Reshaping a nanobody against a DNA repair methyltransferase

A lone arginine stood out at this site on methylated-DNA--[protein]-cysteine S-methyltransferase. It sat on a loop beside two helices, which presented alanines and isoleucines among polar neighbours.

Target sequence: MQKRKKNLRMRTQGEFSKRRITSFEQKVYEAVKSIPRGETRTYKQIAQAIGRPNAFRAVGTALGKNPDLKKIPCHRVVRSDGKVGGYRFGEKRKRKLLLGEGAVPRED

Starting nanobody (VHH): QVQLQESGGGLVQAGGSLRLSCAASGSISKFYSYTWYRQAPGKQREWVATMLNNGSAFYASSVEGRFTLSRDNAKNTVYLQMNSLKPEDTAVYYCNLGQGDSEYWGQGTQVTVSS

Modelled complex:
Amino acid sequence: MQKRKKNLRMRTQGEFSKRRITSFEQKVYEAVKSIPRGETRTYKQIAQAIGRPNAFRAVGTALGKNPDLKKIPCHRVVRSDGKVGGYRFGEKRKRKLLLGEGAVPRED
Amino acid sequence: QVQLQESGGGLVQAGGSLRLSCAASGSISKFYSYTWYRQAPGKQREWVATMLNNGSAFYASSVEGRFTLSRDNAKNTVYLQMNSLKPEDTAVYYCNLGQGDSEYWGQGTQVTVSS
């Protein structure tokens, strides 16, 4: 049975996950994993790298849905004008992460 | 500035293989992305494949499983291995390398796949 108890642990994360990661999102997350600590890439650069150069807004949406902030460093993706851009935990936190990694984001 | 020159194209029968090379005039180790595009007559340029600085690669669905990207930093060369070629793979193939805000293009190499 199982169950797990229908409450929490016995159901795996896969059984409770209603969100499937699309092929597009998977490519975005793999491209973002390639950004070394201390570097940044733009949303446009990510979109271009995965063969969808006009999809930079969709890249931003995919990064907002980031399933694992520890493995997928979406804070390293910034706007093409160098400004920090959005982040799940706010722009101030994103800027703090970048500065702590030795990246120098442009001021807003 | 880095200059890129593609080679390895030619005429091949369907089902055959070719390996394209993209030779750079300088170091390629600092690029973020290593990309191939292709353009058939009368069509828009089509993305084929991209490899990132960490070795991850993505392929267009039309070529996935048949084409493989690789590079040799010591030789400053990017490769596209093309297997199981089809007539619809006929095109001029272009190498594109991206670094920061800059991108560099080769002049292309013709691939023609006959039935």

All structures and outcomes here were computed, not measured, so every effect on binding is a prediction. Numbering runs sequentially along each chain, with no antibody scheme.

That arginine, R41, lay against the binder's CDR1 residue Y32. In CDR2, L52 rested on target A31 and S34, while F58 covered target K27, E30, A31 and I50. Framework W47 met target I50 and G51, and binder T50, N53 and G100 supplied hydrogen bonds. Each candidate was built on, and compared with, the best design so far, called the baseline.

1. L52R/S56H, both in CDR2, ranked far lower than the start. L52 had lain on target A31 and S34, while S56 only grazed target E30. The variant had no reliable pose. A charged arginine may have suited the alanine surface poorly, but the two swaps could not be separated.

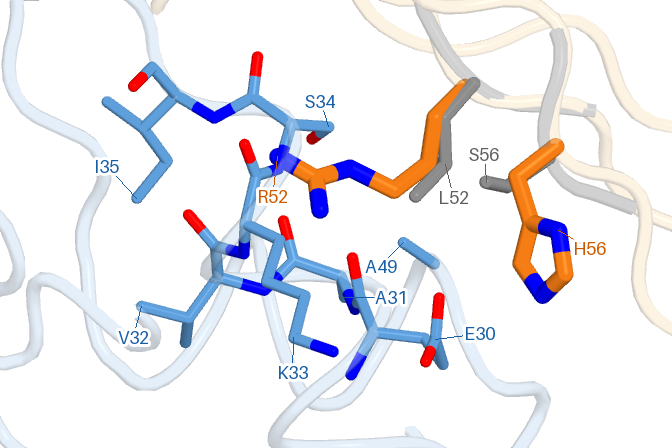
L52R/S56H laid onto the earlier pose near target E30, A31 and S34, with old side chains gray, new ones orange and target residues blue. Dashes in these pictures mark polar contacts in a single prediction; the discussion ignores those that don't recur across predictions.

2. With F58V, computed binding fell sharply. The phenylalanine ring had spanned target K27, E30, A31 and I50, and with valine the complex could not be modelled with confidence. Valine was probably too short to bridge the two helices.

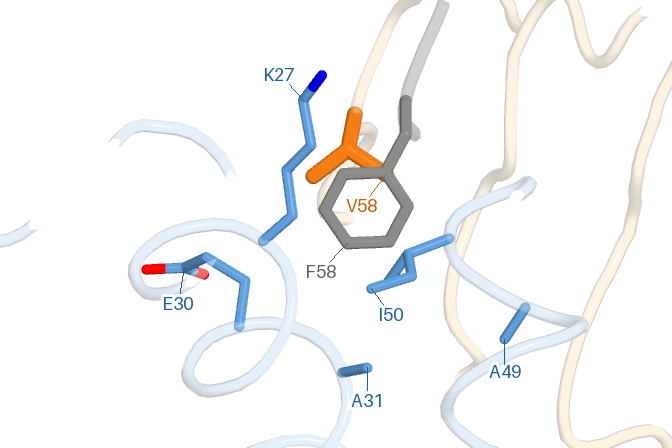
F58V beside target K27, E30, A31 and I50.

3. F58I was predicted to bind worse. Isoleucine kept target E30 and I50 but gave up K27 and A31. Binder W47 picked up target K27 and binder Y32 gained a hydrogen bond to target Q48, but binder N53 lost its bond to the target S34 backbone. The smaller side chain seemed to leave this patch underfilled, and the start remained the baseline.

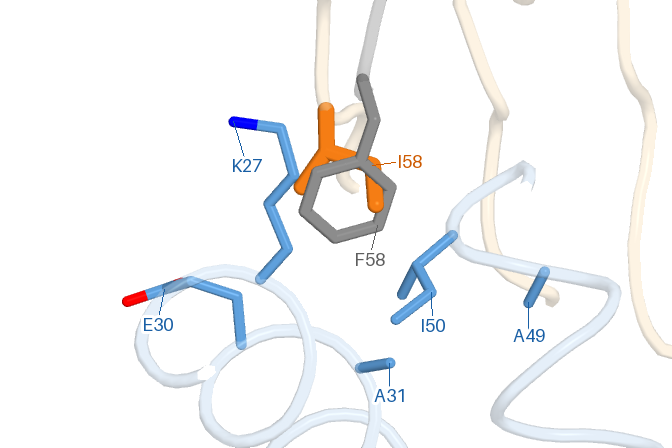
F58I with target K27, E30, A31 and I50.

4. Y32R/Y59E, in CDR1 and CDR2, was expected to reduce affinity greatly. Y32 had packed against target R41, whereas Y59 scarcely reached target K27. No dependable pose emerged. Setting one arginine against another could have been repulsive, though Y59E may also have contributed.

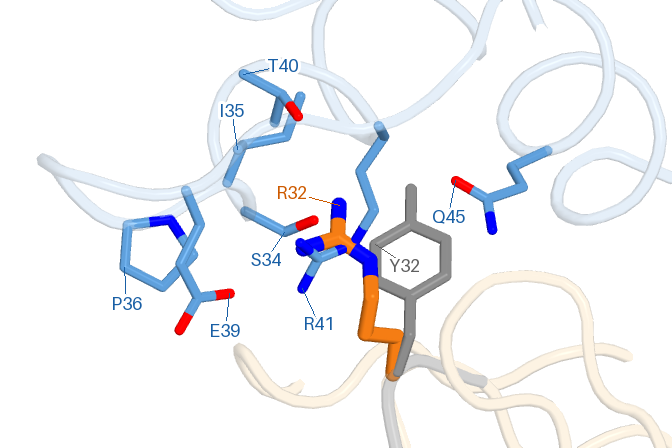
Y32R laid onto the earlier pose near target S34, I35 and R41.

5. L52F/F58I strengthened the modelled interaction and became the baseline. F52 kept leucine's contacts with target A31 and S34 and extended to E30 and A49, while I58 lay on target K27, E30 and I50. Binder Y32 gained a hydrogen bond to the target A31 backbone, and binder W47 reached target K27. Since F58I alone had ranked lower, L52F made the difference, plausibly because small alanines left room for a flat ring.

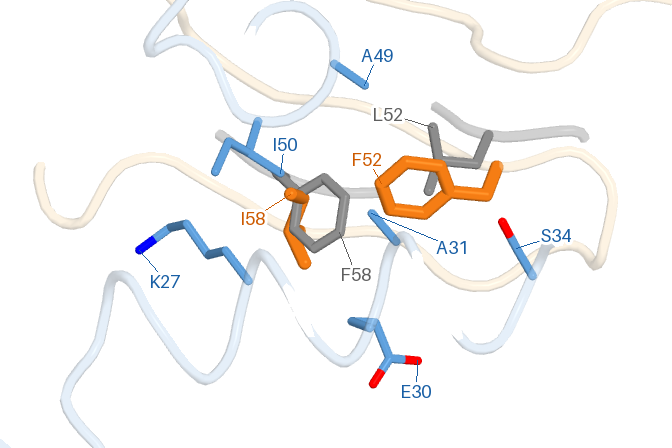
L52F/F58I among target K27, E30, A31, S34, A49 and I50.

6. F52Y ranked far below the new baseline. Phenylalanine had fitted against target E30, A31, S34 and A49, and one added hydroxyl left no credible pose. That hydroxyl may have been crowded, or buried without a partner.

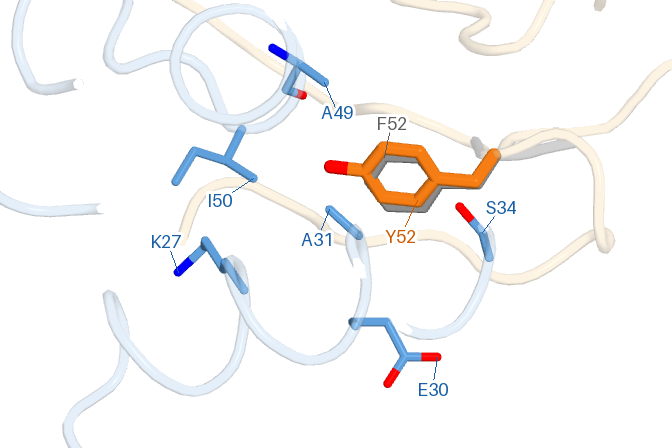
F52Y laid onto the earlier pose by target E30, A31, S34 and A49.

7. For F52N, computed binding went far down. The ring covering target A31 and A49 gave way to a short amide, and the binder's placement became uncertain. Alanine methyl groups offer an amide no hydrogen bonds, so nothing was likely to repay the lost packing.

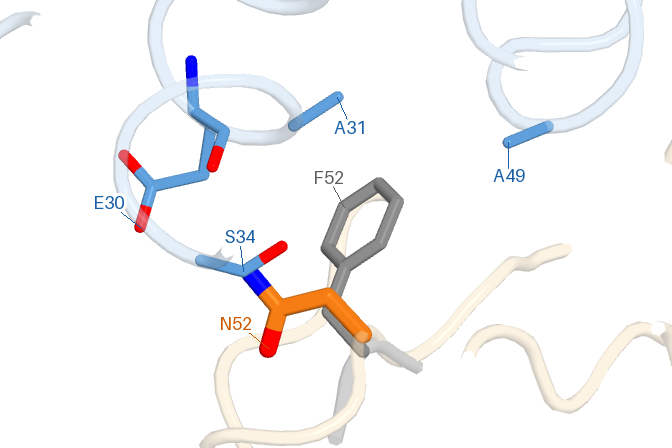
F52N laid onto the earlier pose near target A31, S34 and A49.

8. F52N/E103A was also predicted to bind much worse. Besides removing the ring, it deleted a CDR3 carboxylate that had hydrogen-bonded to target Q48, and no trustworthy pose resulted. F52N alone had been enough for such a drop, so this said little about E103.

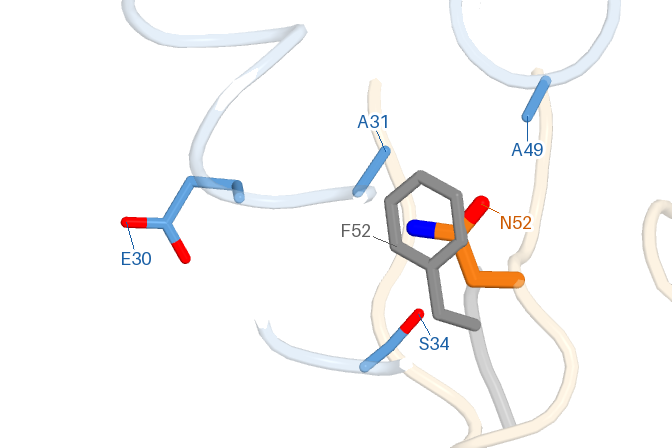
F52N facing target E30, A31, S34 and A49.

9. F52P made the modelled interaction far weaker, with no convincing pose. Proline is nonpolar, but it probably could not span target E30, A31, S34 and A49 as phenylalanine had. It may also have strained the CDR2 backbone.

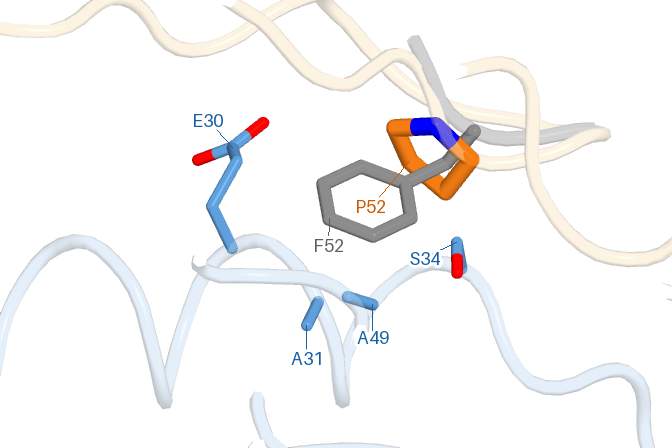
F52P laid onto the earlier pose beside target E30, A31, S34 and A49.

10. K30R/N54T was expected to enhance affinity, and both swaps were carried forward. Binder position 30, in CDR1, made no lasting target contact with either side chain. In CDR2, N54 had simply rested on target S34, whereas T54 also hydrogen-bonded to it. Binder Y32 added packing on target S34 and I35. Threonine's hydroxyl offered the more visible explanation, but neither swap was tried alone.

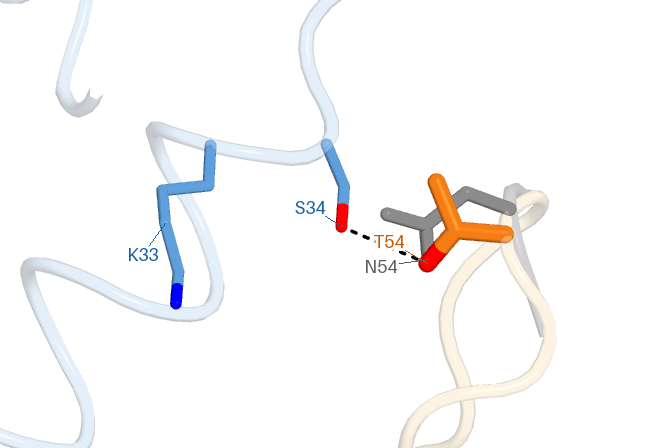
N54T next to target K33 and S34.

11. S56K/D101S left computed binding about the same, and the baseline stayed. In CDR2, S56 had both touched and hydrogen-bonded to target E30; lysine kept only the packing, despite its complementary charge. In CDR3, D101 had hydrogen-bonded to target Q45, which serine merely brushed. These bonds were perhaps exposed enough for water to replace them cheaply.

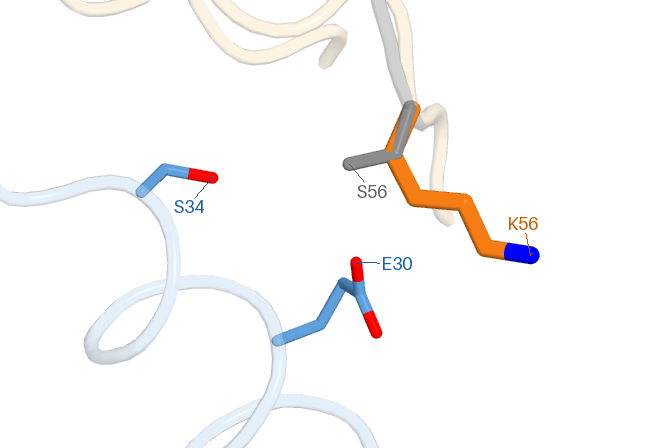
S56K with target E30 and S34.

12. Y32N/T50F ranked far lower. Y32 had hydrogen-bonded to the target A31 backbone and packed on S34, I35 and R41. Binder T50, in CDR2, had sat against target A49 and bonded to its backbone. The variant could not be placed reliably. Shrinking the first residue or crowding the second could each have been responsible.

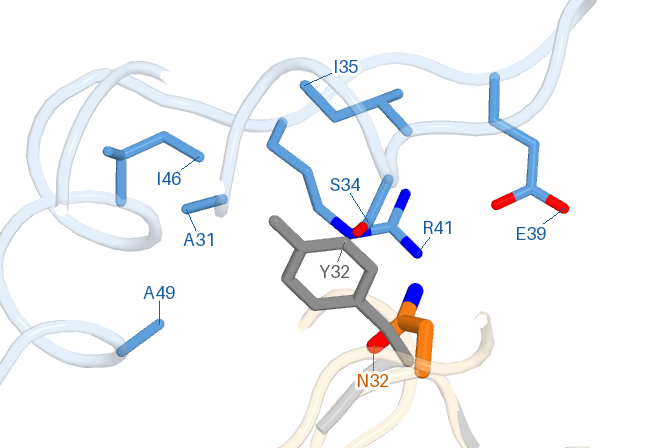
Y32N laid onto the earlier pose near target A31, S34, I35 and R41.

13. With Y32Q/I58H, the modelled interaction became much weaker and the pose uncertain. Glutamine replaced the ring lying on target S34, I35 and R41, while histidine replaced the isoleucine on target K27, E30 and I50. Both brought polar groups to packed surfaces, and the cost could not be assigned to either.

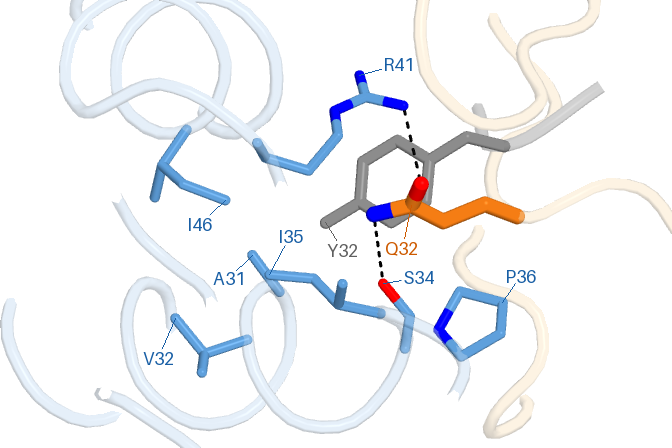
Y32Q among target A31, S34, I35 and R41.

14. Y32I was predicted to bind far worse. Isoleucine still touched target R41 but lost S34, I35 and the hydrogen bond to the A31 backbone. Binder T54 also lost its bond to target S34, and binder S56 its packing on target E30. Hydrophobicity alone seemed insufficient here without the reach and hydrogen-bond donor of tyrosine.

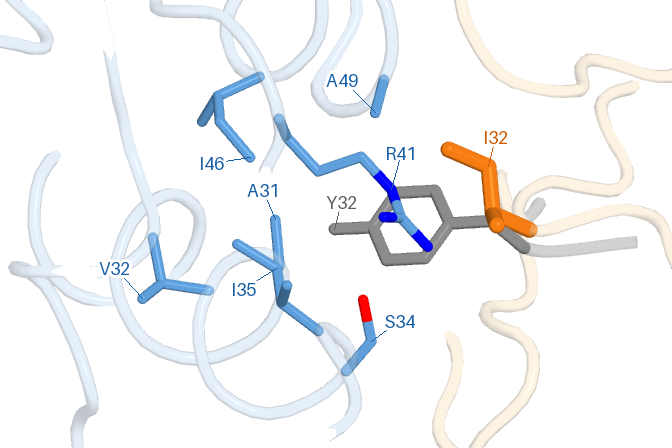
Y32I with target A31, S34, I35 and R41.

15. I58F, which restored the original residue, lowered computed binding. The ring met target K27 and E30 but not I50. Binder F52 gained target I50 and lost E30, and binder W47 lost target K27. Phenylalanine had been preferable at 58 alongside L52; alongside F52, the two rings may have competed for space.

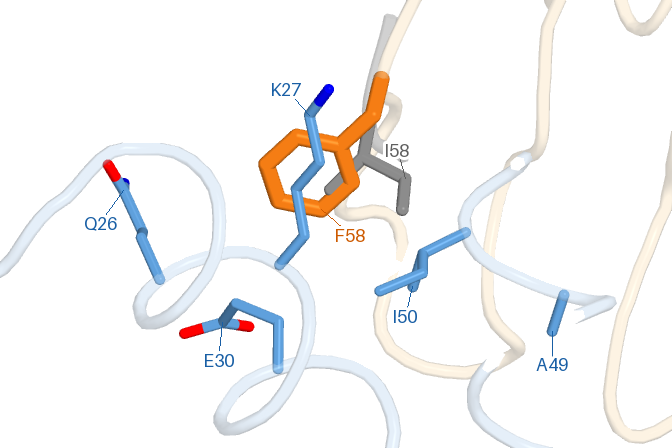
I58F near target K27, E30 and I50.

16. Y32G/E103I was expected to reduce affinity severely, and it gave no dependable pose. Glycine removed the whole side chain that had engaged target A31, S34, I35 and R41. Binder E103 had no persistent target contact in this baseline, so the missing ring was the likelier cause, though it was not isolated.

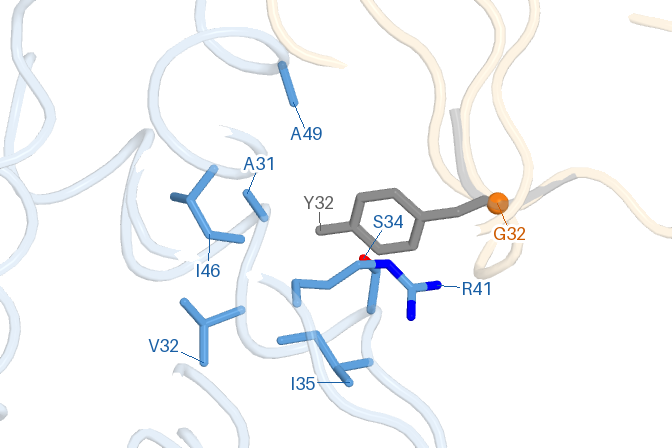
Y32G beside target A31, S34, I35 and R41.

17. F52I/G100I ranked much lower, with the binder's position unresolved. Isoleucine replaced the ring over target E30, A31, S34 and A49, and also the CDR3 glycine whose backbone had hydrogen-bonded to target Q45. Lost coverage at 52, or a branched side chain disturbing the loop at 100, could have explained it.

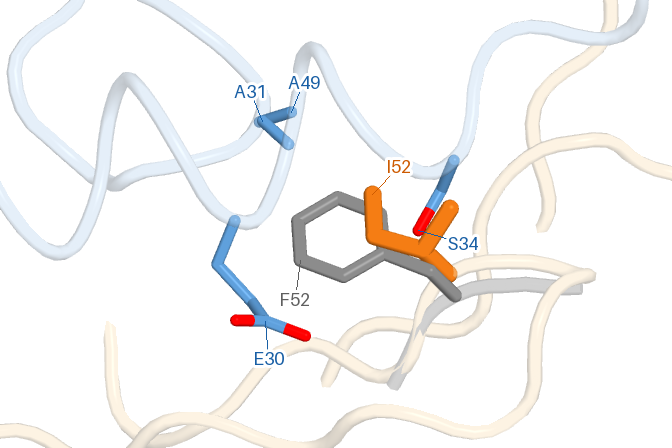
F52I laid onto the earlier pose by target E30, A31, S34 and A49.

18. Y32W was predicted to bind better and became the baseline. Tryptophan kept the packing on target S34 and R41, gave up I35, and reached I46 and A49. It hydrogen-bonded to target S34 in place of the A31 backbone, while binder T54 lost its own bond to S34. The larger ring probably filled the space between loop and helices more fully while still offering a donor.

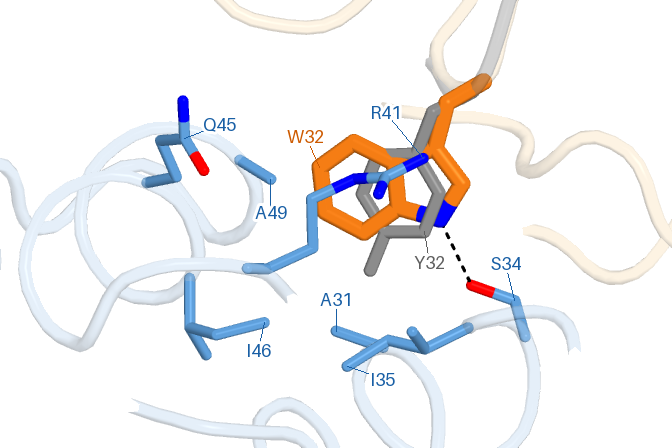
Y32W among target S34, R41, I46 and A49.

19. With I58Y, the modelled interaction was far weaker. Tyrosine touched target K27 and E30 but lost I50, and binder W47 came off target K27. Binder W32 gained packing on target I35 and Q45 and a bond to the A31 backbone, which did not compensate. As with I58F, a ring next to F52 seemed to fit poorly.

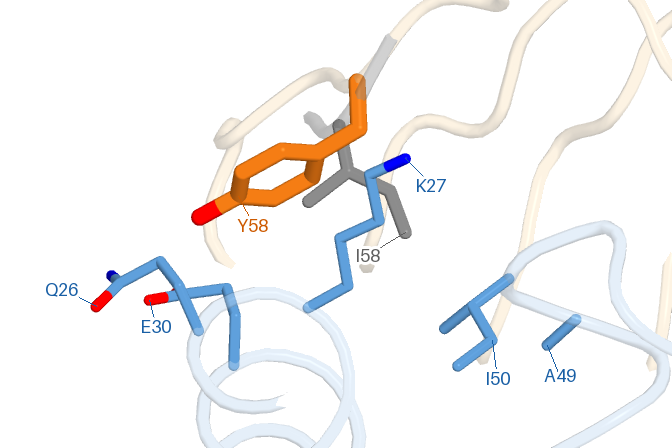
I58Y beside target K27, E30 and I50.

Candidate 18 was the best design overall. It carried K30R/Y32W/L52F/N54T/F58I, had a confidently modelled interface, and ranked far above the start.

Final sequence: QVQLQESGGGLVQAGGSLRLSCAASGSISRFWSYTWYRQAPGKQREWVATMFNTGSAIYASSVEGRFTLSRDNAKNTVYLQMNSLKPEDTAVYYCNLGQGDSEYWGQGTQVTVSS

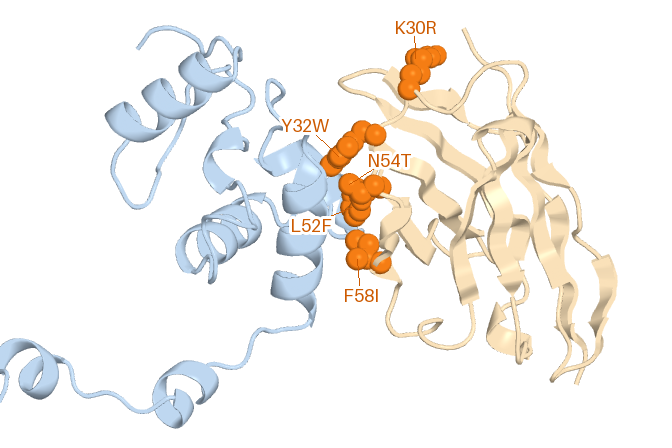
The final complex, with the target pale blue, the binder pale orange and the side chains changed from the start as orange spheres.

For this target, the predictions favored close packing from binder positions 32, 52 and 58. Position 32 did best with a large aromatic carrying a donor, tryptophan ahead of tyrosine, set against target S34 and R41. Position 52 preferred phenylalanine over the target's A31 and A49. With that ring in place, position 58 preferred isoleucine, which covered target K27, E30 and I50.

Around them, binder W47 packed on target K27, I50 and G51, and binder T50, N53 and G100 kept their hydrogen bonds to the target, though none of these was tested alone. Threonine suited position 54, as part of a paired swap, and positions 56 and 101 tolerated a joint change. The predictions argued against small or non-aromatic replacements at 32, against polar groups or proline at 52, even tyrosine's single hydroxyl, and against valine at 58 or a second ring there once F52 was present.